Side-chain swaps in a minibinder against a Spiroplasma enzyme

Target, 2-C-methyl-D-erythritol 2,4-cyclodiphosphate synthase from Spiroplasma (possibly a single domain): MFRIGFSKDRHILTLGKGLTLGAVNVPSVFKAKAYSDGDVLLHAICESLYGAMGMDDLGTYFNKNTKPKGFSSTEIVEDVLKNLKEKEYKIENIDTLIVLDKPNLKEYKSTIKESVCNLFNLKLEQVSIKATTSEYTNENILDVFSNVLISKGE

Starting binder, 90 residues: SLHIMYARKMEKALAIIKKLLDKLENETDPDVKDKYEEYLEIYETGMDYAEGMKAGKIDLAKDIMQWIVRFYTNLIPKTEDLIEESKAKQ

Co-folded model of the target and the binder:
Amino acid sequence: MFRIGFSKDRHILTLGKGLTLGAVNVPSVFKAKAYSDGDVLLHAICESLYGAMGMDDLGTYFNKNTKPKGFSSTEIVEDVLKNLKEKEYKIENIDTLIVLDKPNLKEYKSTIKESVCNLFNLKLEQVSIKATTSEYTNENILDVFSNVLISKGE
Amino acid sequence: SLHIMYARKMEKALAIIKKLLDKLENETDPDVKDKYEEYLEIYETGMDYAEGMKAGKIDLAKDIMQWIVRFYTNLIPKTEDLIEESKAKQ
């Protein structure tokens, strides 16, 4: 049995000292505005996995009442993995698109892909990290789209 | 130098933002207080960048410096809007 999940997550970029994407620090004058550590990639992936399991949005489980400001997005990954295991699902693949005008992610995509694979215990061929620009129409926005496929025996 | 020129433009906007933020120092509404703390952090980060640029310790591309100046210039009306939000909630 197969199930799909989809999400889109957007964060406004502010002045900061770097982006966190898939638990990888990307040097930048930007940061993502967030209650968490601002890892928009992990947020989008985890949101799509909650969706594939028929669960609620990420904000239902991770908010000001349940987590301190600045909390690590890897805590969301841990909860997603716990739920997948309890429900006997496995991840078949994760396909993502990052829309970001600056910085260019070309030299970071491989490291980000490896990090996501390690976090979700997946093979390299199961994860795609794609990047494009908004054609410089949205300099202050970071968008991530995520599609996932999960399966359950039989 | 070009870095010093942009740093001084930033500092002009930062001075205005600081005066506006001082009006919110004792804010008690949770939503307004959260935004005040965010804007204060952004202000402090801007001061760090301006000082580093003037001291030759931070080397930024021209388009990035232009973006930073626009960012802080646009933060002025957003800070004014936050003051109006605070007044509306009193």
């Amino acid at each position: 049995m197969f199930r799909i999940g989809f999400s889109k997550d957007r964060h406004i970029l502010t002045l900061g000292k770097g982006l966190t994407l898939g638990a990888v620090n990307v040097p930048s004058v930007f940061k993502a505005k967030a209650y968490s550590d601002g890892d928009v990639l992990l947020h989008a992936i985890c949101e799509s996995l909650y969706g594939a399991m028929g669960m609620d949005d990420l904000g239902t489980y991770f908010n000001k009442n349940t987590k301190p400001k600045g909390f690590s997005s890897t805590e969301i990954v841990e909860d997603v993995l716990k739920n997948l295991k309890e429900k006997e699902y496995k991840i078949e693949n994760i396909d993502t698109l990052i829309v970001l005008d600056k910085p260019n992610l070309k030299e970071y995509k491989s490291t980000i892909k490896e990090s996501v694979c390690n976090l979700f215990n997946l093979k390299l061929e199961q994860v795609s990290i794609k990047a494009t620009t908004s054609e410089y129409t949205n300099e202050n926005i970071l968008d991530v789209f995520s599609n996932v496929l999960i399966s359950k025996g039989e | 130098s070009l870095h010093i020129m942009y740093a001084r433009k930033m500092e002009k906007a930062l001075a205005i933002i600081k005066k506006l933020l001082d009006k919110l120092e004792n804010e008690t509404d949770p939503d307004v207080k959260d935004k005040y703390e965010e804007y204060l952090e952004i202000y402090e980060t801007g001061m760090d960048y301006a000082e580093g640029m003037k001291a030759g310790k931070i080397d930024l591309a021209k388009d990035i410096m232009q973006w930073i100046v626009r960012f802080y210039t646009n933060l002025i009306p957003k800070t004014e809007d936050l003051i109006e939000e605070s007044k509306a909630k009193q």

The site centers on target L13 to K17 and S28 to K33, which span strands and loops, with K102, E139 and N140 in further loops. The binder presents helices 2 and 3 to it. Every structure and binding outcome here is computed, and none is measured.

1. I42Y+R70H. In helix 2, I42 grazes target T14; in helix 3, R70 forms a salt bridge with target E139. Once both swaps are made, the predicted interaction is badly undermined. No reliable placement emerges. Histidine, shorter and mostly neutral, probably cannot keep the bridge, though the tyrosine may also contribute.

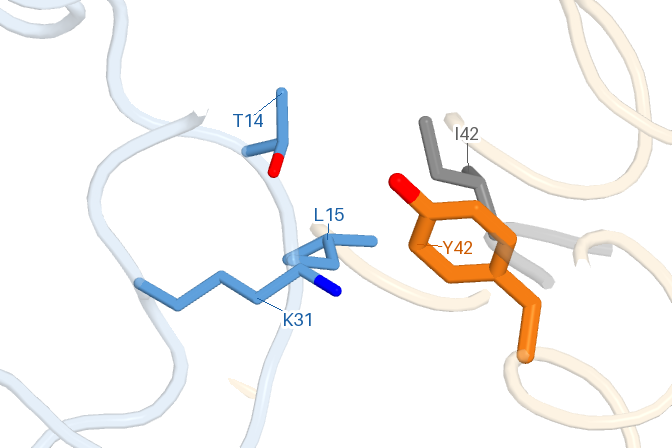
I42Y near target T14, L15 and K31, with the old side chain gray, the new one orange and target residues blue. Each close-up shows one of several predicted models, with close polar atoms joined by dashes; the text goes by what most predictions agree on, which may be fewer bonds.

2. D34E+N74R. D34 in helix 2 pairs with target K64, while N74 in helix 3 has no lasting partner. Together the swaps tend to improve predicted binding, and this design becomes the running best. Neither new residue holds a steady contact, and binder W67 stops resting against target N140, so the contacts do not explain the gain.

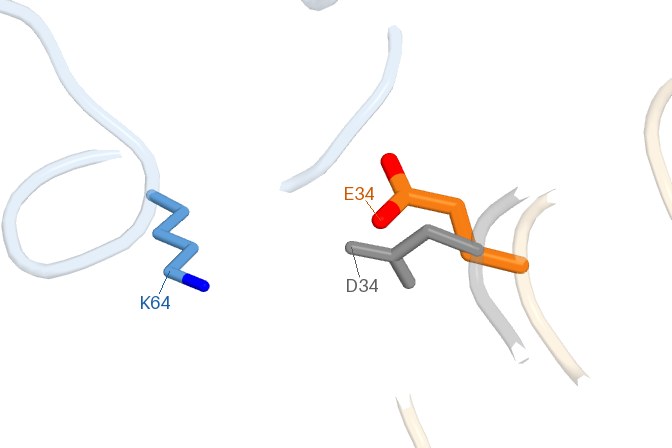
D34E near target K64.

3. E38Y+I42W. In helix 2, E38 lies against target K33 and pairs with its charge, and I42 brushes target T14 and L15. The variant's affinity is estimated to be far lower than that of the running best. Its position on the target is uncertain. Losing the acid, crowding in two large rings, or both could be responsible.

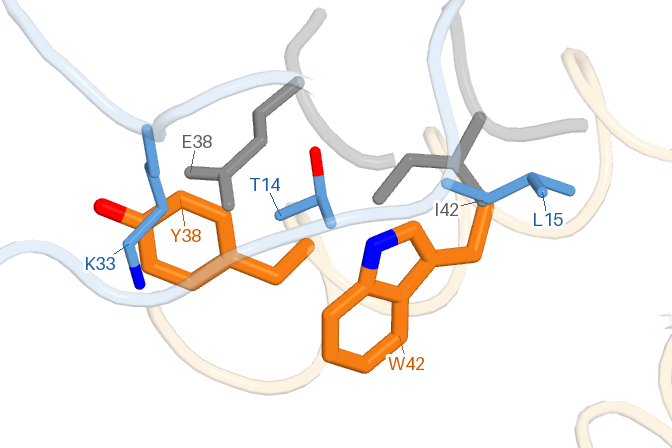
E38Y+I42W near target T14, L15 and K33.

4. Y49F+W67V. Y49 in helix 2 covers target L15 and V29 and hydrogen-bonds to the target's G16 backbone; W67 in helix 3 rests on target T14, L15 and F30. The variant should, by prediction, bind far less tightly than the running best. No convincing complex forms. Phenylalanine lacks the hydroxyl and valine offers much less surface than tryptophan, so either loss could matter.

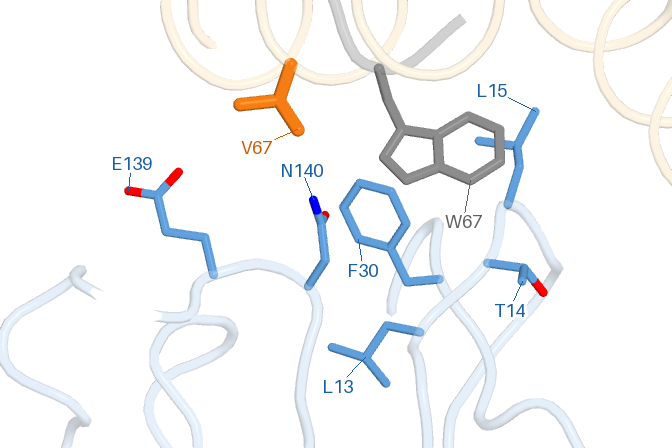
W67V laid onto the earlier design's pose, with target T14, L15, F30, E139 and N140.

5. D48N+L60A. D48 in helix 2 lightly meets target K17, and L60 in a loop just reaches target V29. Should both swaps be made, modelled recognition will deteriorate sharply. The binder has no dependable placement. Such light contacts hardly explain this, although attraction to the lysine or leucine's support of the binder's fold may count.

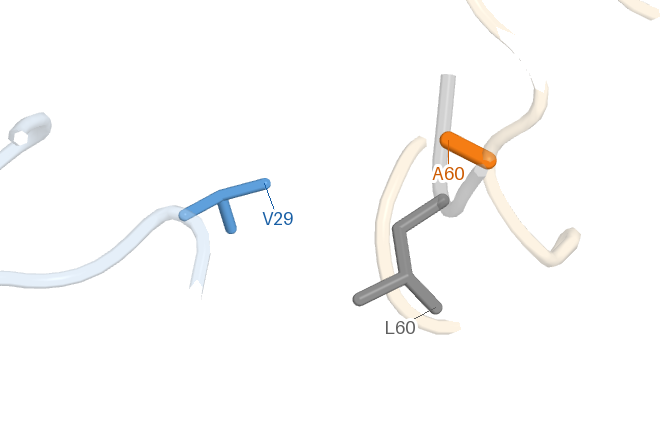
L60A near target V29.

6. E41A+Y49L. E41 in helix 2 forms a salt bridge with target K31, and Y49 meets target L15, V29 and the G16 backbone. With these swaps, the predicted interaction is severely undermined. The binding arrangement is unresolved. Leucine stays hydrophobic but loses the ring and hydroxyl, a plausible cost that cannot be separated from the lost bridge.

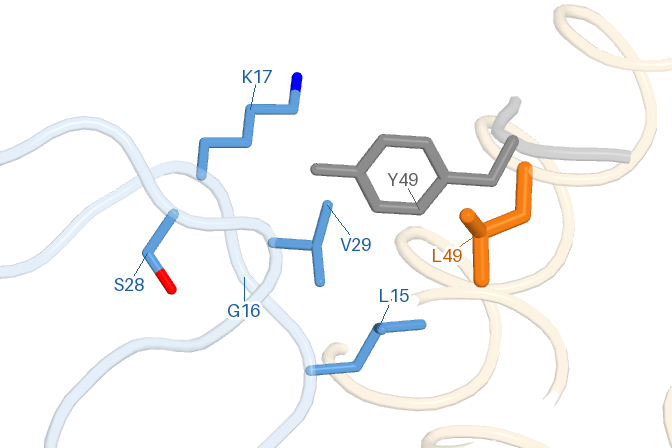
Y49L laid onto the earlier design's pose, with target L15, G16, K17, S28 and V29.

7. W67L+I68G. In helix 3, W67 spans target T14, L15 and F30, and I68 leans on target L15. Consider the pair together, which tends to worsen predicted binding. The binder shifts: L67 meets target F30 and K102, G68 skims target V29, and binder T45 leaves target L15. Fresh contacts, including binder Y49 with target K17, apparently do not repay the reduced cover of target L15. Glycine may also loosen the helix.

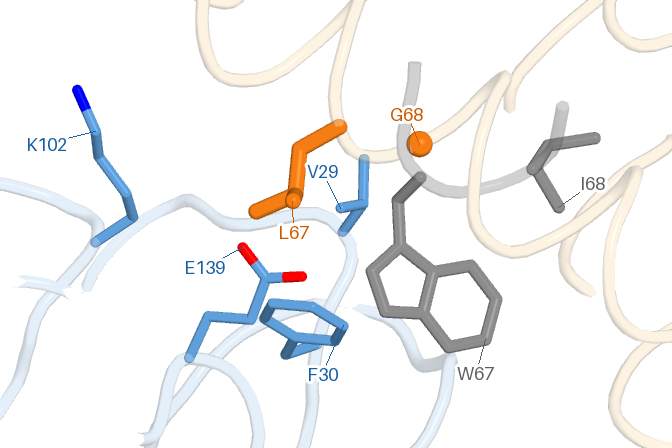
W67L+I68G with the old binder laid onto the new pose, near target V29, F30, K102 and E139.

8. L60D+I64A. The loop's L60 grazes target V29, and I64 in helix 3 sits against it. The variant's estimated affinity is much lower than that of the running best. No trustworthy complex appears. An acid and a methyl group are probably poor replacements for the hydrophobic cover around this valine.

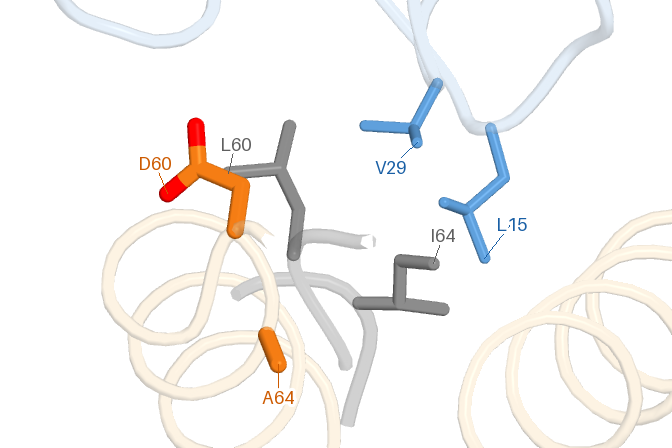
L60D+I64A near target L15 and V29.

9. A13L+D59A. A13 in helix 1 makes no steady target contact, and D59 in a loop brushes target V29. The variant is expected to bind more tightly than the running best, and takes its place. Neither new residue engages the target, but binder I64 now reaches target F30 and K102, and binder D63 settles against that lysine. The effect seems indirect, perhaps through better seating of helix 3.

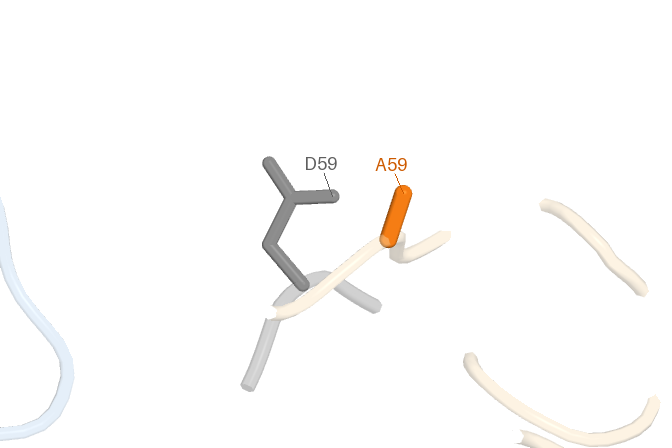
D59A, with no target residue close enough to draw.

10. H3Q+A15K. Both positions lie in helix 1, without lasting target contacts. Should these swaps be made, predicted recognition will continue about unaltered, and the running best stays. The new residues also remain clear of the target, which likely explains the tolerance.

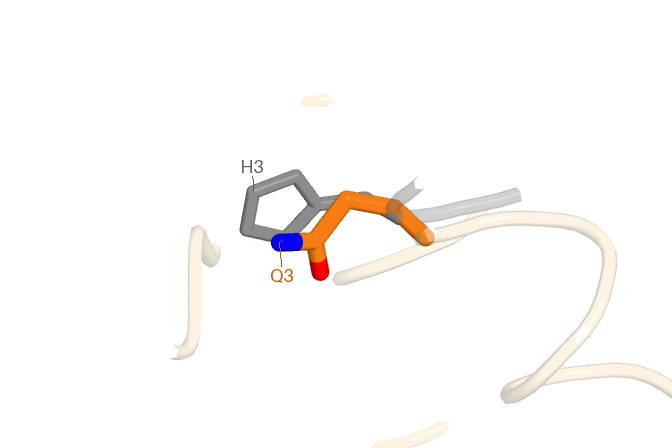
H3Q, with no target residue close enough to draw.

11. Y49L+R74N. Y49 meets target L15, V29 and the G16 backbone, and R74 now hydrogen-bonds to target N140. Once the swaps are made, the modelled interaction is greatly weakened. The binder finds no reliable position. Every design replacing Y49 fares this way, suggesting that its hydrogen bond matters, though each carries a second swap.

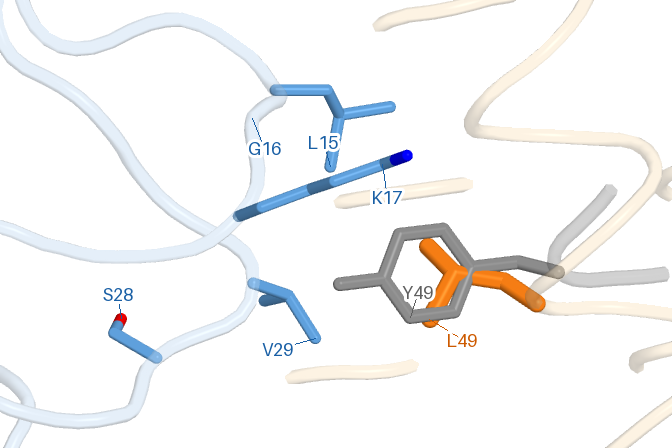
Y49L near target L15, G16, K17, S28 and V29.

12. W67Y+F71A. W67 lies across target T14, L15, F30 and E139, hydrogen-bonding to the target's E139 backbone and N140. F71, a turn along helix 3, covers target T14 and L15. This pair tends to worsen predicted binding drastically. No credible placement remains. Shrinking one ring and removing the other probably leaves the target strand poorly covered.

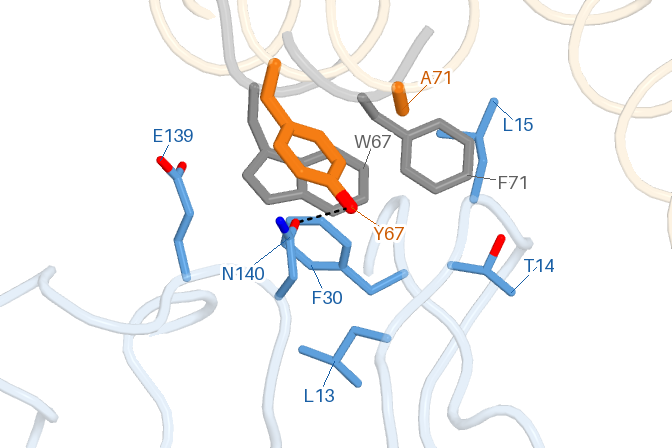
W67Y+F71A near target T14, L15, F30, E139 and N140.

13. E41Y+I42F. In helix 2, E41 pairs with target K31 and I42 rests on target T14. The variant's affinity is estimated to be higher than that of the running best, and both swaps carry forward. Y41 lies against target G16, and F42 keeps target T14. Binder E34 gains a bridge to target K69, while binder E38 loses its close fit against target K33. Glycine leaves backbone exposed for a flat ring, which may help offset the lost K31 bridge.

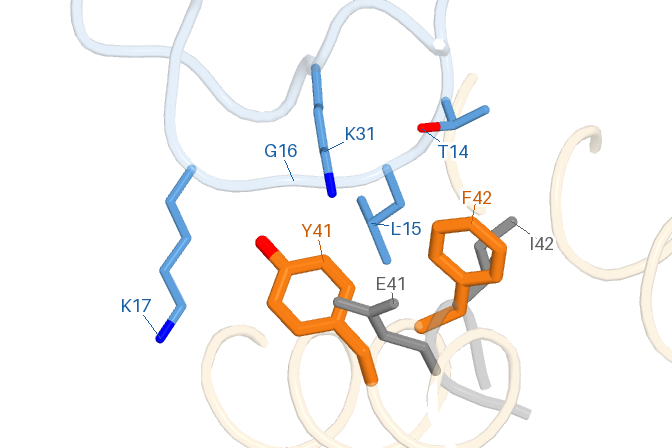
E41Y+I42F near target T14, L15, G16, K17 and K31.

14. Y41E+F71H. Y41 rests on target G16, and F71 on target T14 and L15. The variant should bind much less tightly than the running best, as modelled. Its placement is uncertain. Restoring glutamate removes the ring over the glycine while histidine makes position 71 more polar, and their effects cannot be separated.

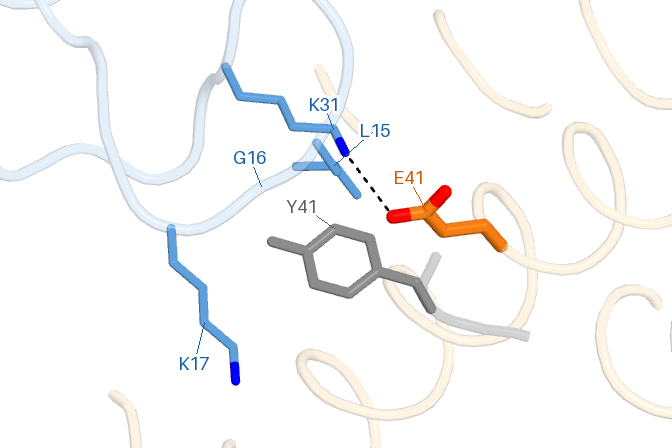
Y41E near target L15, G16, K17 and K31.

15. D63Q+R70G. In helix 3, D63 nestles against target K102 in a salt bridge, and R70 pairs with target E139. With both swaps, predicted recognition deteriorates. Neither replacement keeps a partner; binder Y49 also leaves target L15, and binder I64 leaves target F30 and K102. The charge pairs may help hold the hydrophobic center in place, though glycine could also destabilize the helix.

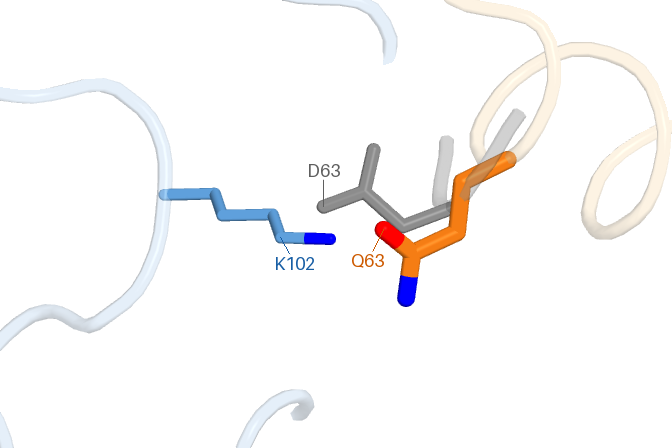
D63Q near target K102.

16. F42I+F71H. F42 touches target T14, and F71 touches target T14 and L15. Once these swaps are made, the computed interaction is heavily undermined. No dependable complex results. Both phenyl rings beside the threonine disappear at once, which may cost too much nonpolar surface.

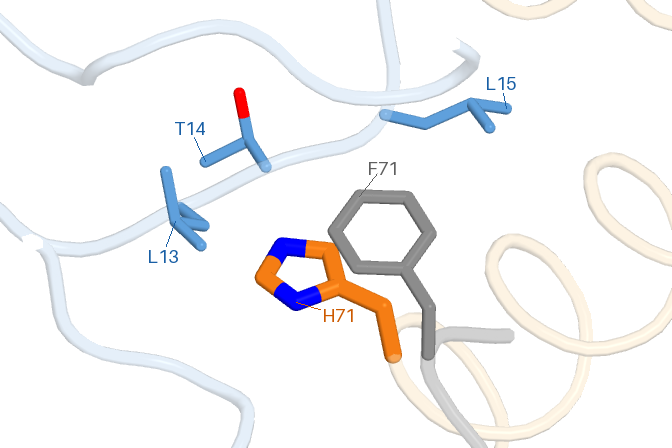
F71H laid onto the earlier design's pose, with target L13, T14 and L15.

17. F71H+Y72L. F71 covers target T14 and L15, and its helix 3 neighbor Y72 also leans on that leucine. The combination tends to improve predicted binding and becomes the running best. H71 keeps both contacts and adds a hydrogen bond to the target's L15 backbone, which L72 accompanies with only a light touch on that residue. Binder F42 gains target L15, and binder W67 gains target V29. Given designs 14 and 16, histidine seems to depend on context, perhaps needing Y41 and F42 retained or room freed by L72.

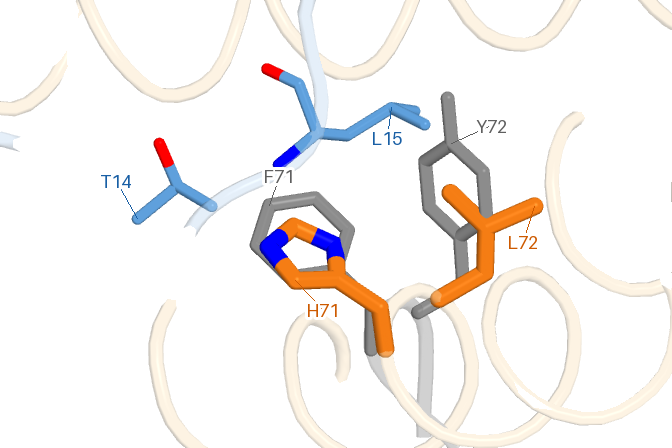
F71H+Y72L near target T14 and L15.

18. I64D+W67F. I64 contacts target V29, F30 and K102; W67 spans target T14, L15, V29, F30 and E139 and hydrogen-bonds to target N140. The variant's estimated affinity is far lower than that of the running best. D64 keeps target V29 and pairs with target K102, while F67 reaches only target V29, F30 and K102. The bridges from binder E34 and R70 vanish. The new charge pair apparently cannot replace isoleucine's hydrophobic fit and tryptophan's reach.

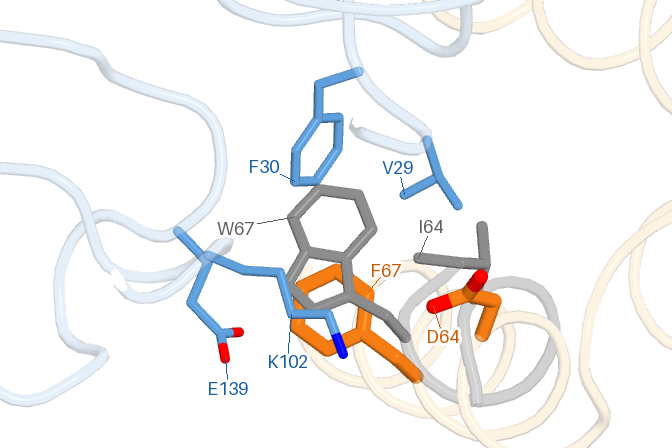
I64D+W67F with the old binder laid onto the new pose, near target V29, F30, K102 and E139.

The best overall is design 17, carrying A13L+D34E+E41Y+I42F+D59A+F71H+Y72L+N74R. Its predicted binding is far better than the start's, and its interface is modelled with confidence.

Final binder: SLHIMYARKMEKLLAIIKKLLDKLENETDPDVKEKYEEYLYFYETGMDYAEGMKAGKIALAKDIMQWIVRHLTRLIPKTEDLIEESKAKQ

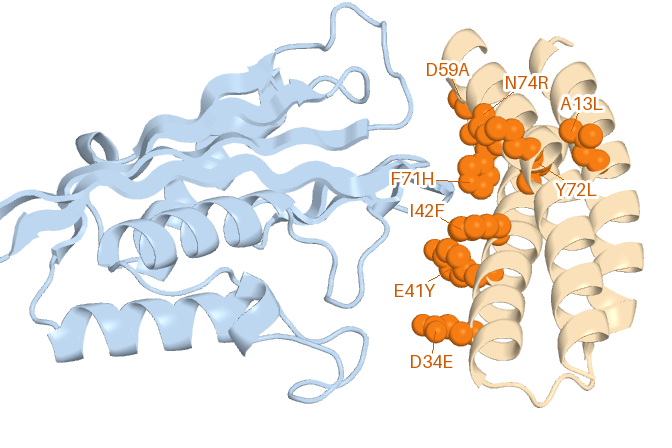
The whole final complex, target pale blue and binder pale orange, with side chains that differ from the start as orange spheres.

The predictions favor broad cover of target T14, L15, V29 and F30, supplied by binder W67 and F42 with the aliphatic L60, I64 and I68. They also favor rings that meet the target's backbone: binder Y41 lying on target G16, Y49 hydrogen-bonding to target G16 and S28, and H71, alongside L72, hydrogen-bonding to target L15.

Around that center, the favored design matches charges. Binder E34, E38, D48 and D63 face target K69, K33, K17 and K102 respectively, and binder R70 faces target E139. The predictions argue against replacing binder Y49 or W67, putting small or acidic residues at 60 and 64, stripping the charges at 63 and 70, or adding glycine to helix 3. Because every swap is tested in a pair, these preferences are firmer for combinations than for any single residue.